Mutating a minibinder against a Rikenellaceae Rieske domain-containing protein

Target, a Rieske domain-containing protein from Rikenellaceae (possibly a single domain of it): MKTRSAIIAIAVLSFLGCAKEEKPVLPQTMVNLAISLTDPSYILLQNPLTAAKVSYFNALPVGYLGNGVIIVNTGTGYNAFDATCTNQDRKSITIVDQFFGECPVCKTRYNLLNGYAEGKGNLHLQRYNVTPNGNTLYVHN

Starting minibinder: SEEREMYRRIIRAALEEEGGNFRALGETLLAAIEKNAGDEALARYYRNLYAALLDEAEEYRRRYGHPPN

Predicted starting complex, target first:
């Protein structure tokens, strides 16, 4: 009984079942921001592995429900996430311990580098695109 | 400790985002320590991250039998 076909089939199913499918985690929201890295509120983002929250752009709240957008310097580039807690309450998460997001209600924590929640059954944060140009970061979807 | 594990989680996420380039991340962290020497909280943050990177590099070496890139 020397069949190797079953092993190959199992491996293929595993990859197909877990492959790179990205689901939207929040209702669609327009995000189009221009952030200056020379602004005192955002100058920290010139340092690797740092994060800052943008609550307003041109005097208007930004992000889903106006909860803000978090921008992260990854060391080689920038990532951006909606600050809306994806676990339960749709509340704006706060930056804690320099590099983690925390929901003030359900206490879900997020690793801000990649947007993934810590803990069982939690969705990741909604990601946005970041286009750097000189001292300006353009955050958009 | 819980704090030490936090720094290691940040480092693992950073390595994953950068394609596993330990040397480049290490150079970035050493430069950040020097740039922020006048800000003790930031300099300490980067020293702790650098220590966590060295711990991850030793774990890589133990697992794969050779140092990382």
């Amino acid at each position: 009984m020397k069949t190797r076909s079953a092993i190959i089939a199992i491996a293929v199913l595993s990859f197909l079942g877990c492959a790179k499918e990205e689901k939207p985690v929040l209702p669609q929201t327009m995000v189009n921001l221009a952030i200056s890295l020379t602004d005192p509120s955002y100058i920290l983002l010139q340092n690797p592995l740092t994060a800052a929250k943008v609550s307003y752009f041109n005097a208007l709240p930004v992000g889903y429900l106006g909860n803000g957008v978090i921008i992260v310097n990854t060391g080689t580039g920038y990532n951006a996430f909606d600050a809306t807690c994806t676990n339960q309450d749709r509340k704006s998460i706060t930056i804690v311990d320099q590099f983690f997001g925390e929901c003030p209600v359900c206490k879900t924590r997020y690793n801000l580098l990649n947007g993934y929640a810590e803990g069982k059954g939690n969705l990741h944060l909604q990601r946005y695109n970041v286009t750097p140009n000189g001292n300006t970061l353009y955050v958009h979807n | 400790s819980e704090e030490r594990e936090m720094y290691r989680r940040i480092i693992r996420a950073a390595l994953e985002e950068e394609g596993g380039n330990f040397r480049a991340l290490g150079e970035t962290l050493l430069a950040a320590i020097e740039k922020n020497a006048g800000d003790e909280a930031l300099a300490r943050y980067y020293r702790n991250l650098y220590a966590a990177l060295l711990d991850e590099a030793e774990e890589y070496r133990r697992r794969y039998g050779h140092p990382p890139n």

All structures and binding effects described here are computed predictions, not measurements.

Candidate 1. The starting design is the first template. This candidate carries N to F at position 36 and is predicted to underperform it. In the binder's second helix, N36 hydrogen bonds to target N47. Phenylalanine cannot make that bond and adds bulk beside a polar loop residue, which may explain the loss, though the mutant cannot be placed reliably on the target.

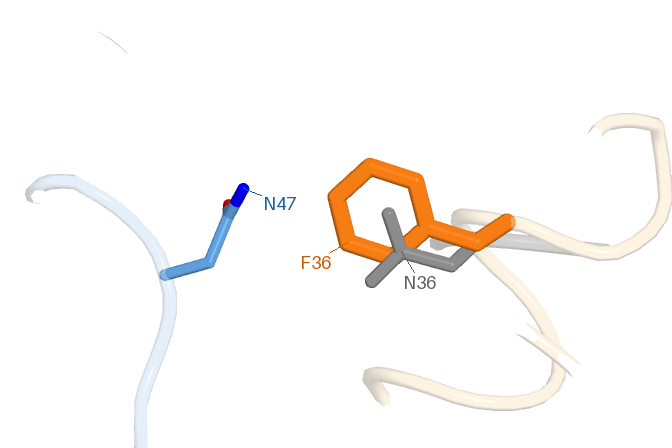
N to F at position 36 beside target N47, with the old side chain gray, the new one orange and target residues blue. These views use one predicted model apiece and draw its polar contacts as dashes; the description keeps to bonds found in a majority of the models.

Candidate 2. With A to G at position 14 and K to R at position 35, predicted binding is reduced. Binder A14, in the first helix, rests against target L49, while K35, in the second, only grazes target Q46 and N47. Glycine removes a methyl group and tends to loosen helices, whereas arginine keeps the charge. The modelled complex is uncertain, and the two effects cannot be separated.

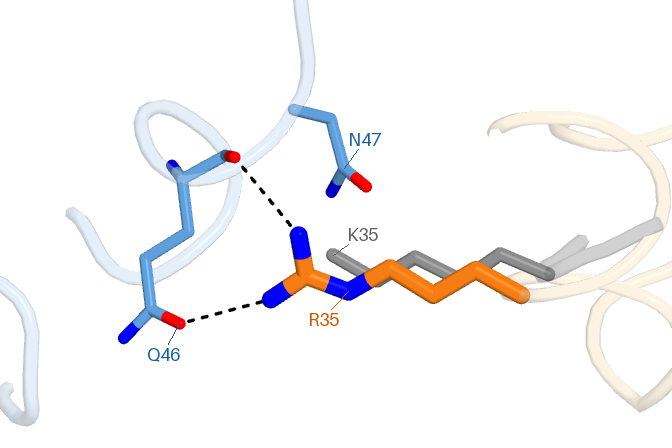
K to R at position 35, with target Q46 and N47.

Candidate 3. If E to K at position 3 is introduced, binding is expected to improve. Neither side chain makes lasting contact with the target from this spot early in the first helix, so the contacts do not explain the gain. A shift in overall charge is one possibility. This candidate becomes the template, and K3 is carried forward.

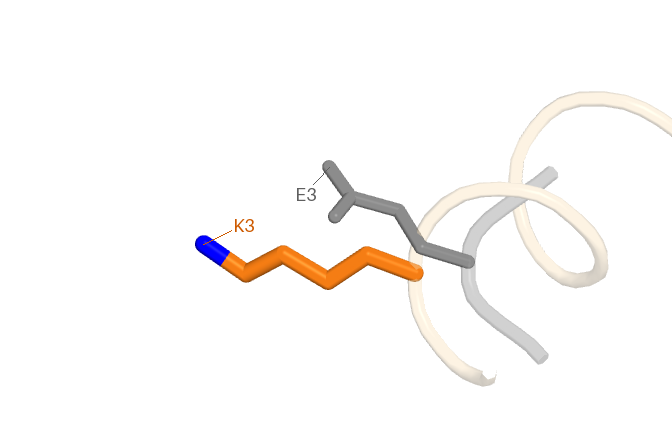
E to K at position 3, with no target residue close enough to draw.

Candidate 4. The binder carrying G to I at position 20 roughly matches the template in predicted binding. G20 sits in a binder loop with no consistent target contact, and isoleucine reaches over to target T76. The added contact may be offset by the cost of putting a branched residue in a flexible turn. The template keeps G20.

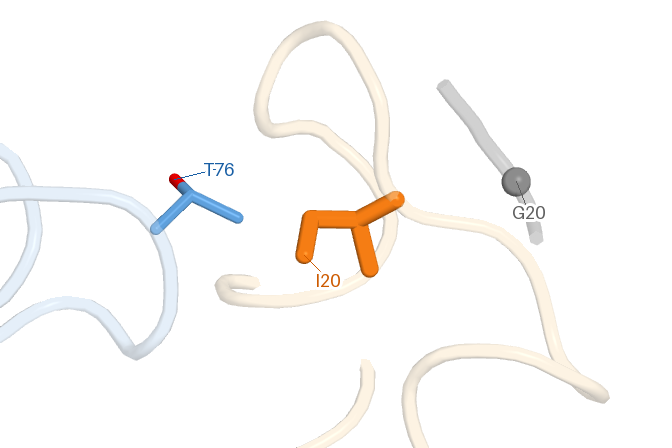
G to I at position 20 near target T76, with the old binder laid onto the new pose.

Candidate 5. With M to R at position 6, binding is presumably reduced. In the template's first helix, M6 lies against target D97 and F100. Arginine stays on D97 and forms a salt bridge with it, but leaves F100, which binder R9 now touches. An exposed salt bridge may be a poor trade for methionine's nonpolar contact. M6 stays.

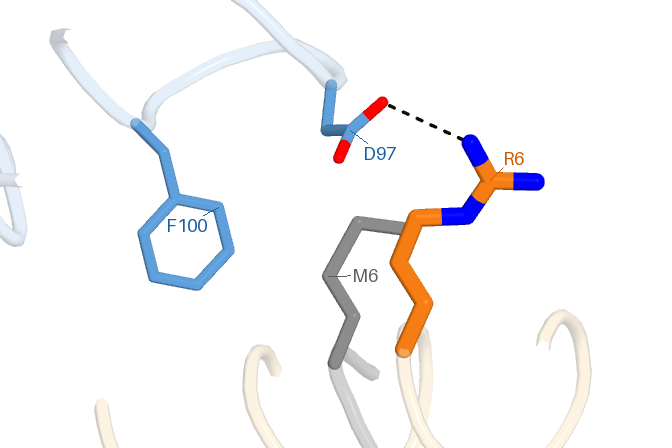
M to R at position 6, with target D97 and F100.

Candidate 6. If M to R at position 6 is combined with G to I at position 20, binding is predicted to weaken. R6 again pairs with target D97 and this time keeps contact with F100, but it comes close to the like charge of target R109. I20 again meets target T76, and binder Y45 gains packing on target L49. The single mutants point to R6 as the likely cost, even when it reaches F100.

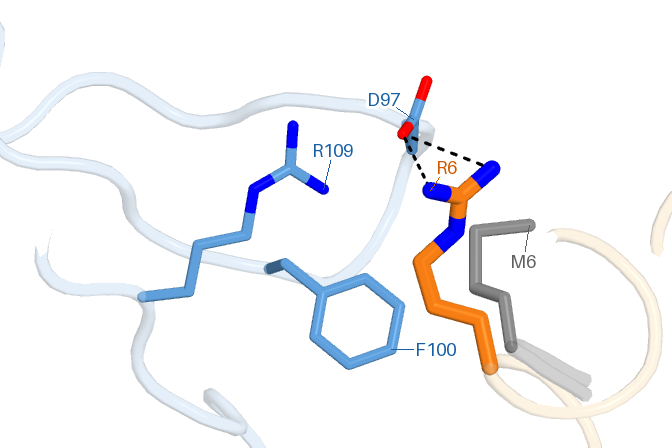
M to R at position 6, with target D97, F100 and R109.

Candidate 7. This candidate carries L to V at position 42 and falls far below the template in predicted binding. L42, in the binder's third helix, packs against target L44. Valine is shorter and less suited to a helix, so it could disturb that contact or the binder's own fold. No dependable pose is available to tell which.

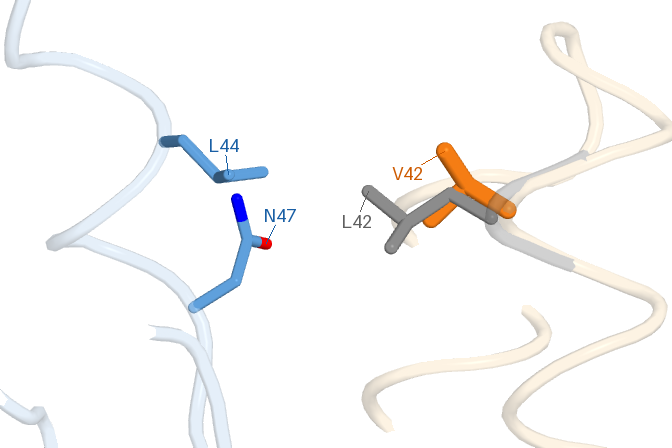
L to V at position 42 near target L44 and N47, with the variant laid onto the earlier design's pose.

Candidate 8. With I to L at position 10 and Y to I at position 45, modelled binding is reduced. In the first helix, L10 packs against target F99 and F100 as I10 does. In the third, Y45 hydrogen bonds to the backbone of target L49 and leans on Q98, whereas I45 only brushes Q98 and F99. Binder E17 gains a hydrogen bond to target N79 and binder T28 reaches target G75, while binder M6 and L42 lose target D97 and L44, respectively. Neither mutation can be singled out.

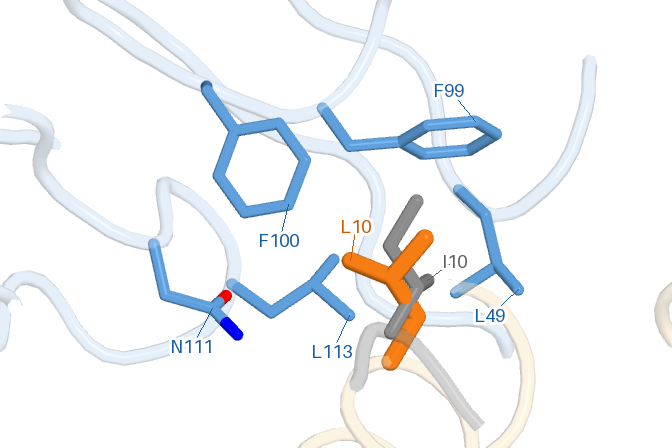
I to L at position 10, with target L49, F99, F100, N111 and L113.

Candidate 9. If E to Q at position 18 and N to F at position 36 are introduced, binding is expected to weaken. Binder E18, in the first helix, hydrogen bonds to target T76, and binder N36 to target N47. Glutamine can still hydrogen bond but lacks the charge, and the mutant's placement is unreliable. F36 is already unfavorable alone, so this says little about Q18.

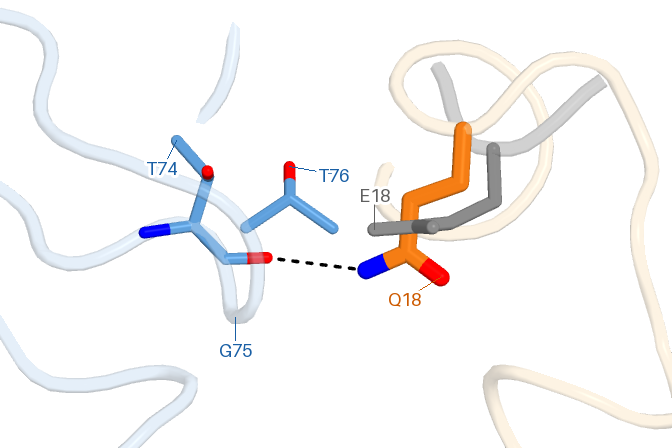
E to Q at position 18, with target T74, G75 and T76.

Candidate 10. The binder carrying M to R at position 6 and Y to F at position 45 is predicted to underperform the template. It gives up the methionine that lies on target D97 and F100, and the tyrosine hydroxyl available to the backbone of target L49. No convincing pose emerges. Since R6 alone lowers predicted binding, the hydroxyl's value remains open.

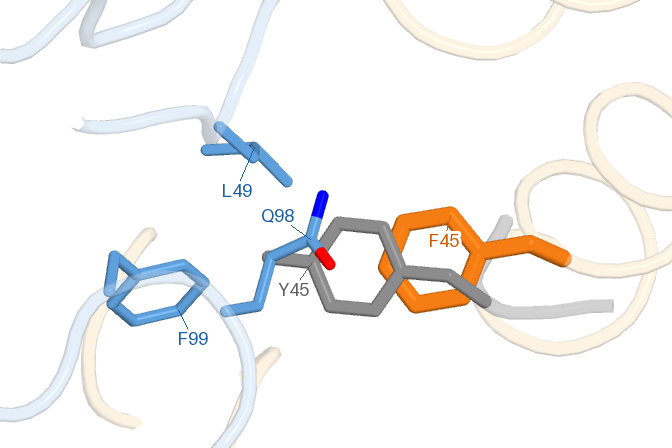
Y to F at position 45, with target L49, Q98 and F99.

Candidate 11. With A to M at position 14, predicted binding is sharply reduced. In this template, binder A14 lightly touches target L49 and L113. Methionine is nonpolar like those leucines but much longer than alanine, and the complex no longer models with confidence. A light contact need not mean spare room, and the larger side chain probably crowds the interface.

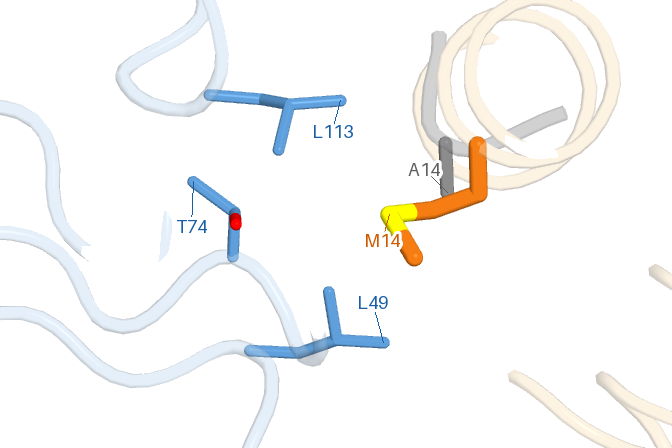
A to M at position 14, with target L49, T74 and L113.

Candidate 12. If L to M at position 49 is introduced, binding is predicted to weaken. The binder's L49, in the third helix, just grazes the target's own L49. Methionine is similarly nonpolar but unbranched and more flexible, and its placement is uncertain. So faint a contact hardly explains the loss, although leucine's shape may help support the binder's helices.

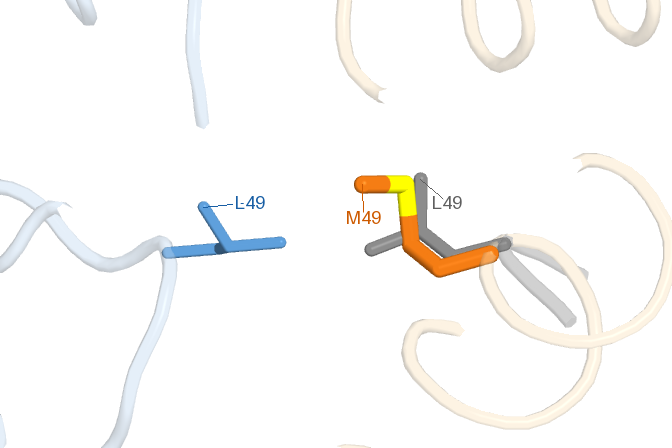
L to M at binder position 49, beside target L49.

Candidate 13. This candidate carries M to K at position 6 and trails the template in predicted binding. Lysine keeps methionine's contacts with target D97 and F100 and adds a salt bridge to D97. As with arginine, the new ion pair brings no net benefit. A charged tip may be costly to shield from water beside the aromatic ring.

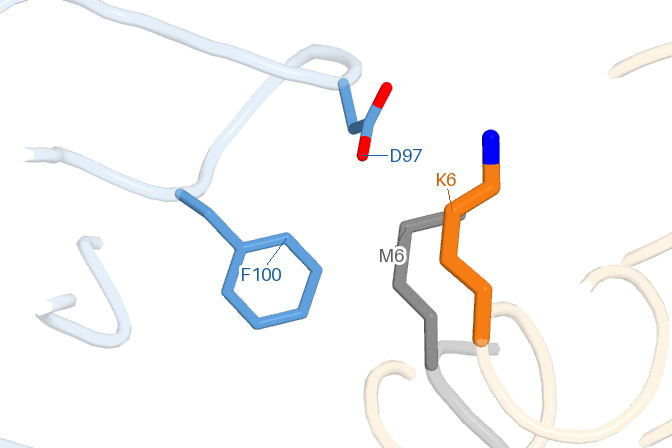
M to K at position 6, with target D97 and F100.

Candidate 14. With R to F at position 9, binding is presumably reduced. R9, in the binder's first helix, forms a salt bridge with target E118. Phenylalanine instead packs against target F100 and N111, and binder A14 settles onto target L49. The extra packing apparently does not repay the lost charge pairing, so the template keeps R9.

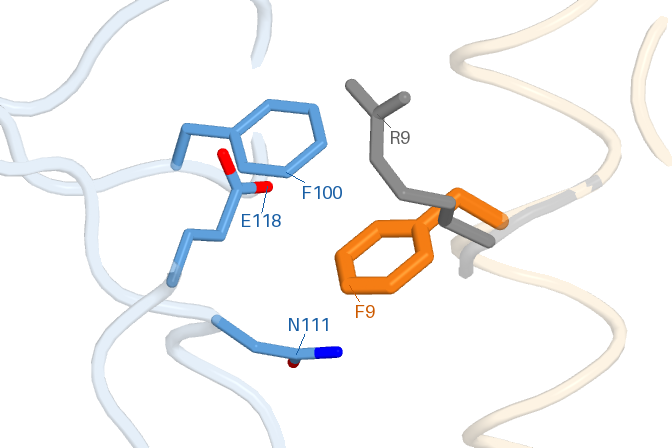
R to F at position 9, with target F100, N111 and E118.

Candidate 15. If E to V at position 17 and T to Y at position 28 are introduced, binding is expected to weaken. Binder E17, in the first helix, lies against target L113, and T28, in the second, against target P48. Valine shortens the reach and removes a charge, while tyrosine adds a large ring at a close contact. Either could be responsible, and the modelled complex is too uncertain to decide.

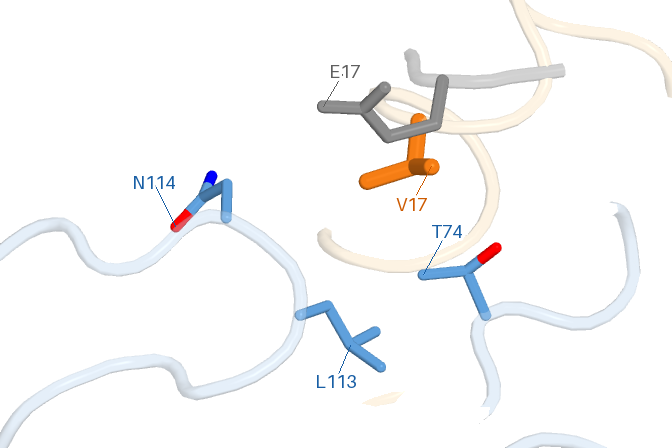
E to V at position 17, with target T74, L113 and N114.

Candidate 16. The binder carrying M to I at position 6 and Y to N at position 45 is predicted to underperform the template. I6 keeps target D97 but loses F100. N45 hydrogen bonds to target Q98, replacing tyrosine's packing there and its bond to the backbone of target L49. Binder A14 gains packing on target L49, while binder L42 leaves target L44. Reduced nonpolar coverage is a plausible cause, but neither mutation is isolated.

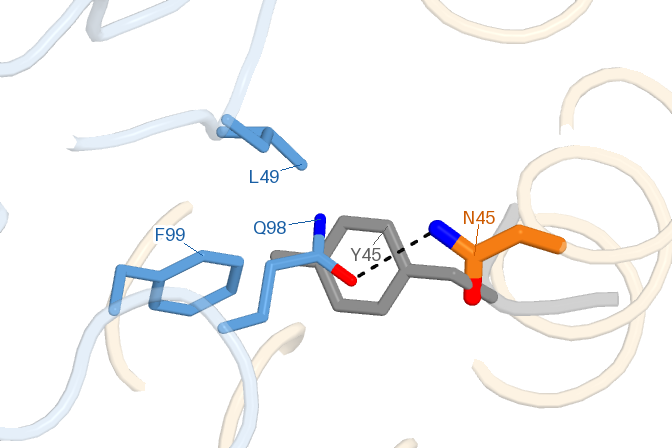
Y to N at position 45, with target L49, Q98 and F99.

Candidate 17. With A to K at position 13, modelled binding drops steeply. A13, in the binder's first helix, makes glancing contact with target N111, L113 and N114. Lysine brings a long, charged chain to this spot, and no credible pose is found. As at position 14, the helix probably runs too close to the target for a large residue.

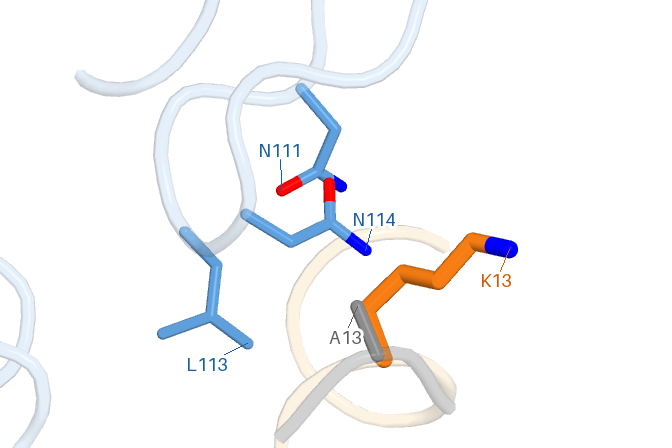
A to K at position 13, with target N111, L113 and N114.

Candidate 18. If I to S at position 10 and Y to V at position 46 are introduced, binding is predicted to weaken greatly. Binder I10 covers target F99 and F100. Y46, in the third helix, packs against target P48 and hydrogen bonds to its backbone. Serine offers little nonpolar surface, and valine has neither ring nor hydroxyl. The pose is unresolved, and either loss or both could account for the drop.

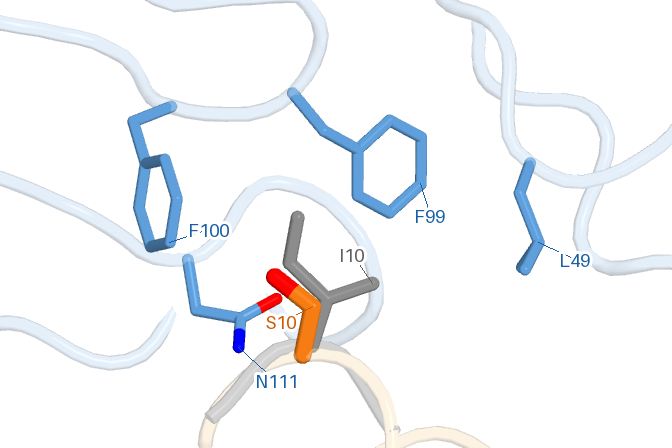
I to S at position 10 near target L49, F99, F100 and N111, with the variant laid onto the earlier design's pose.

Candidate 19. This candidate carries I to V at position 10 and Y to L at position 45, and it far outperforms the template in predicted binding. V10 retains the packing on target F99 and F100. L45 only skims target Q98 and F99, giving up tyrosine's bond to the backbone of target L49, and binder L42 leaves target L44. Meanwhile, binder M6 and Y7 gain contact with target F99, and binder E16 hydrogen bonds to target N114. The smaller side chains may let the first helix seat more closely, though neither earns the credit alone. Candidate 8 makes similar mutations with the opposite result, so exact shape seems to matter. This candidate becomes the template.

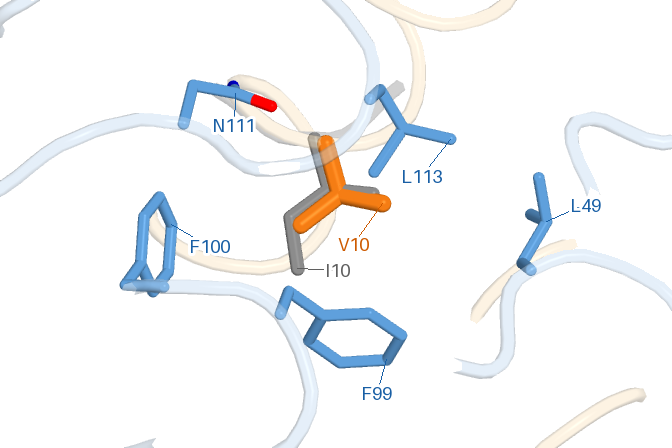
I to V at position 10, with target L49, F99, F100, N111 and L113.

Candidate 19 is the best design overall, with a confidently modelled interface and predicted binding far better than the start. It carries E to K at position 3, I to V at position 10 and Y to L at position 45.

Final sequence: SEKREMYRRVIRAALEEEGGNFRALGETLLAAIEKNAGDEALARLYRNLYAALLDEAEEYRRRYGHPPN

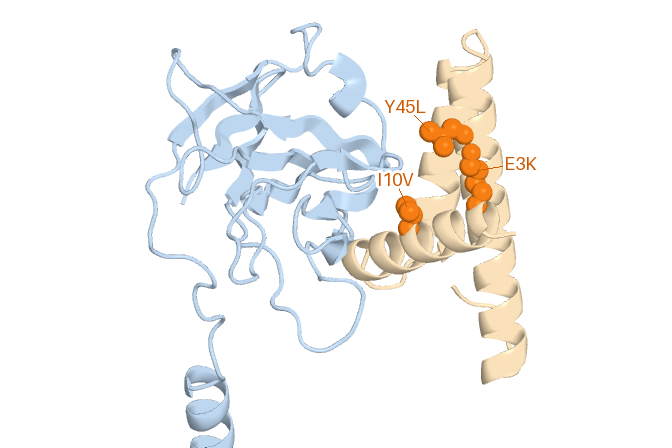
The whole final complex, with the target pale blue, the binder pale orange and side chains that differ from the start as orange spheres.

The predictions favor a closely fitted nonpolar surface over target F99, F100 and L49, supplied by binder M6, Y7, V10 and L49. Valine at position 10 and leucine at 45 are favored as a pair. Target P48 is covered by binder T28, A32 and Y46, whose hydroxyl suits the exposed backbone there. Around these patches, binder R9 supplies a positive charge for target E118, while binder E16, E17 and E18 hydrogen bond to target N114, N79 and T76, respectively.

The predictions also favor alanine at binder positions 13 and 14, near target L113, and lysine over glutamate at position 3, for reasons the contacts leave unexplained. They argue against long side chains at 13 or 14, a positive charge at 6, phenylalanine at 9 or 36, valine at 42 and methionine at 49. On this target, an added salt bridge or nonpolar contact does not by itself improve predicted binding, and the fit of the whole helix appears to count for more.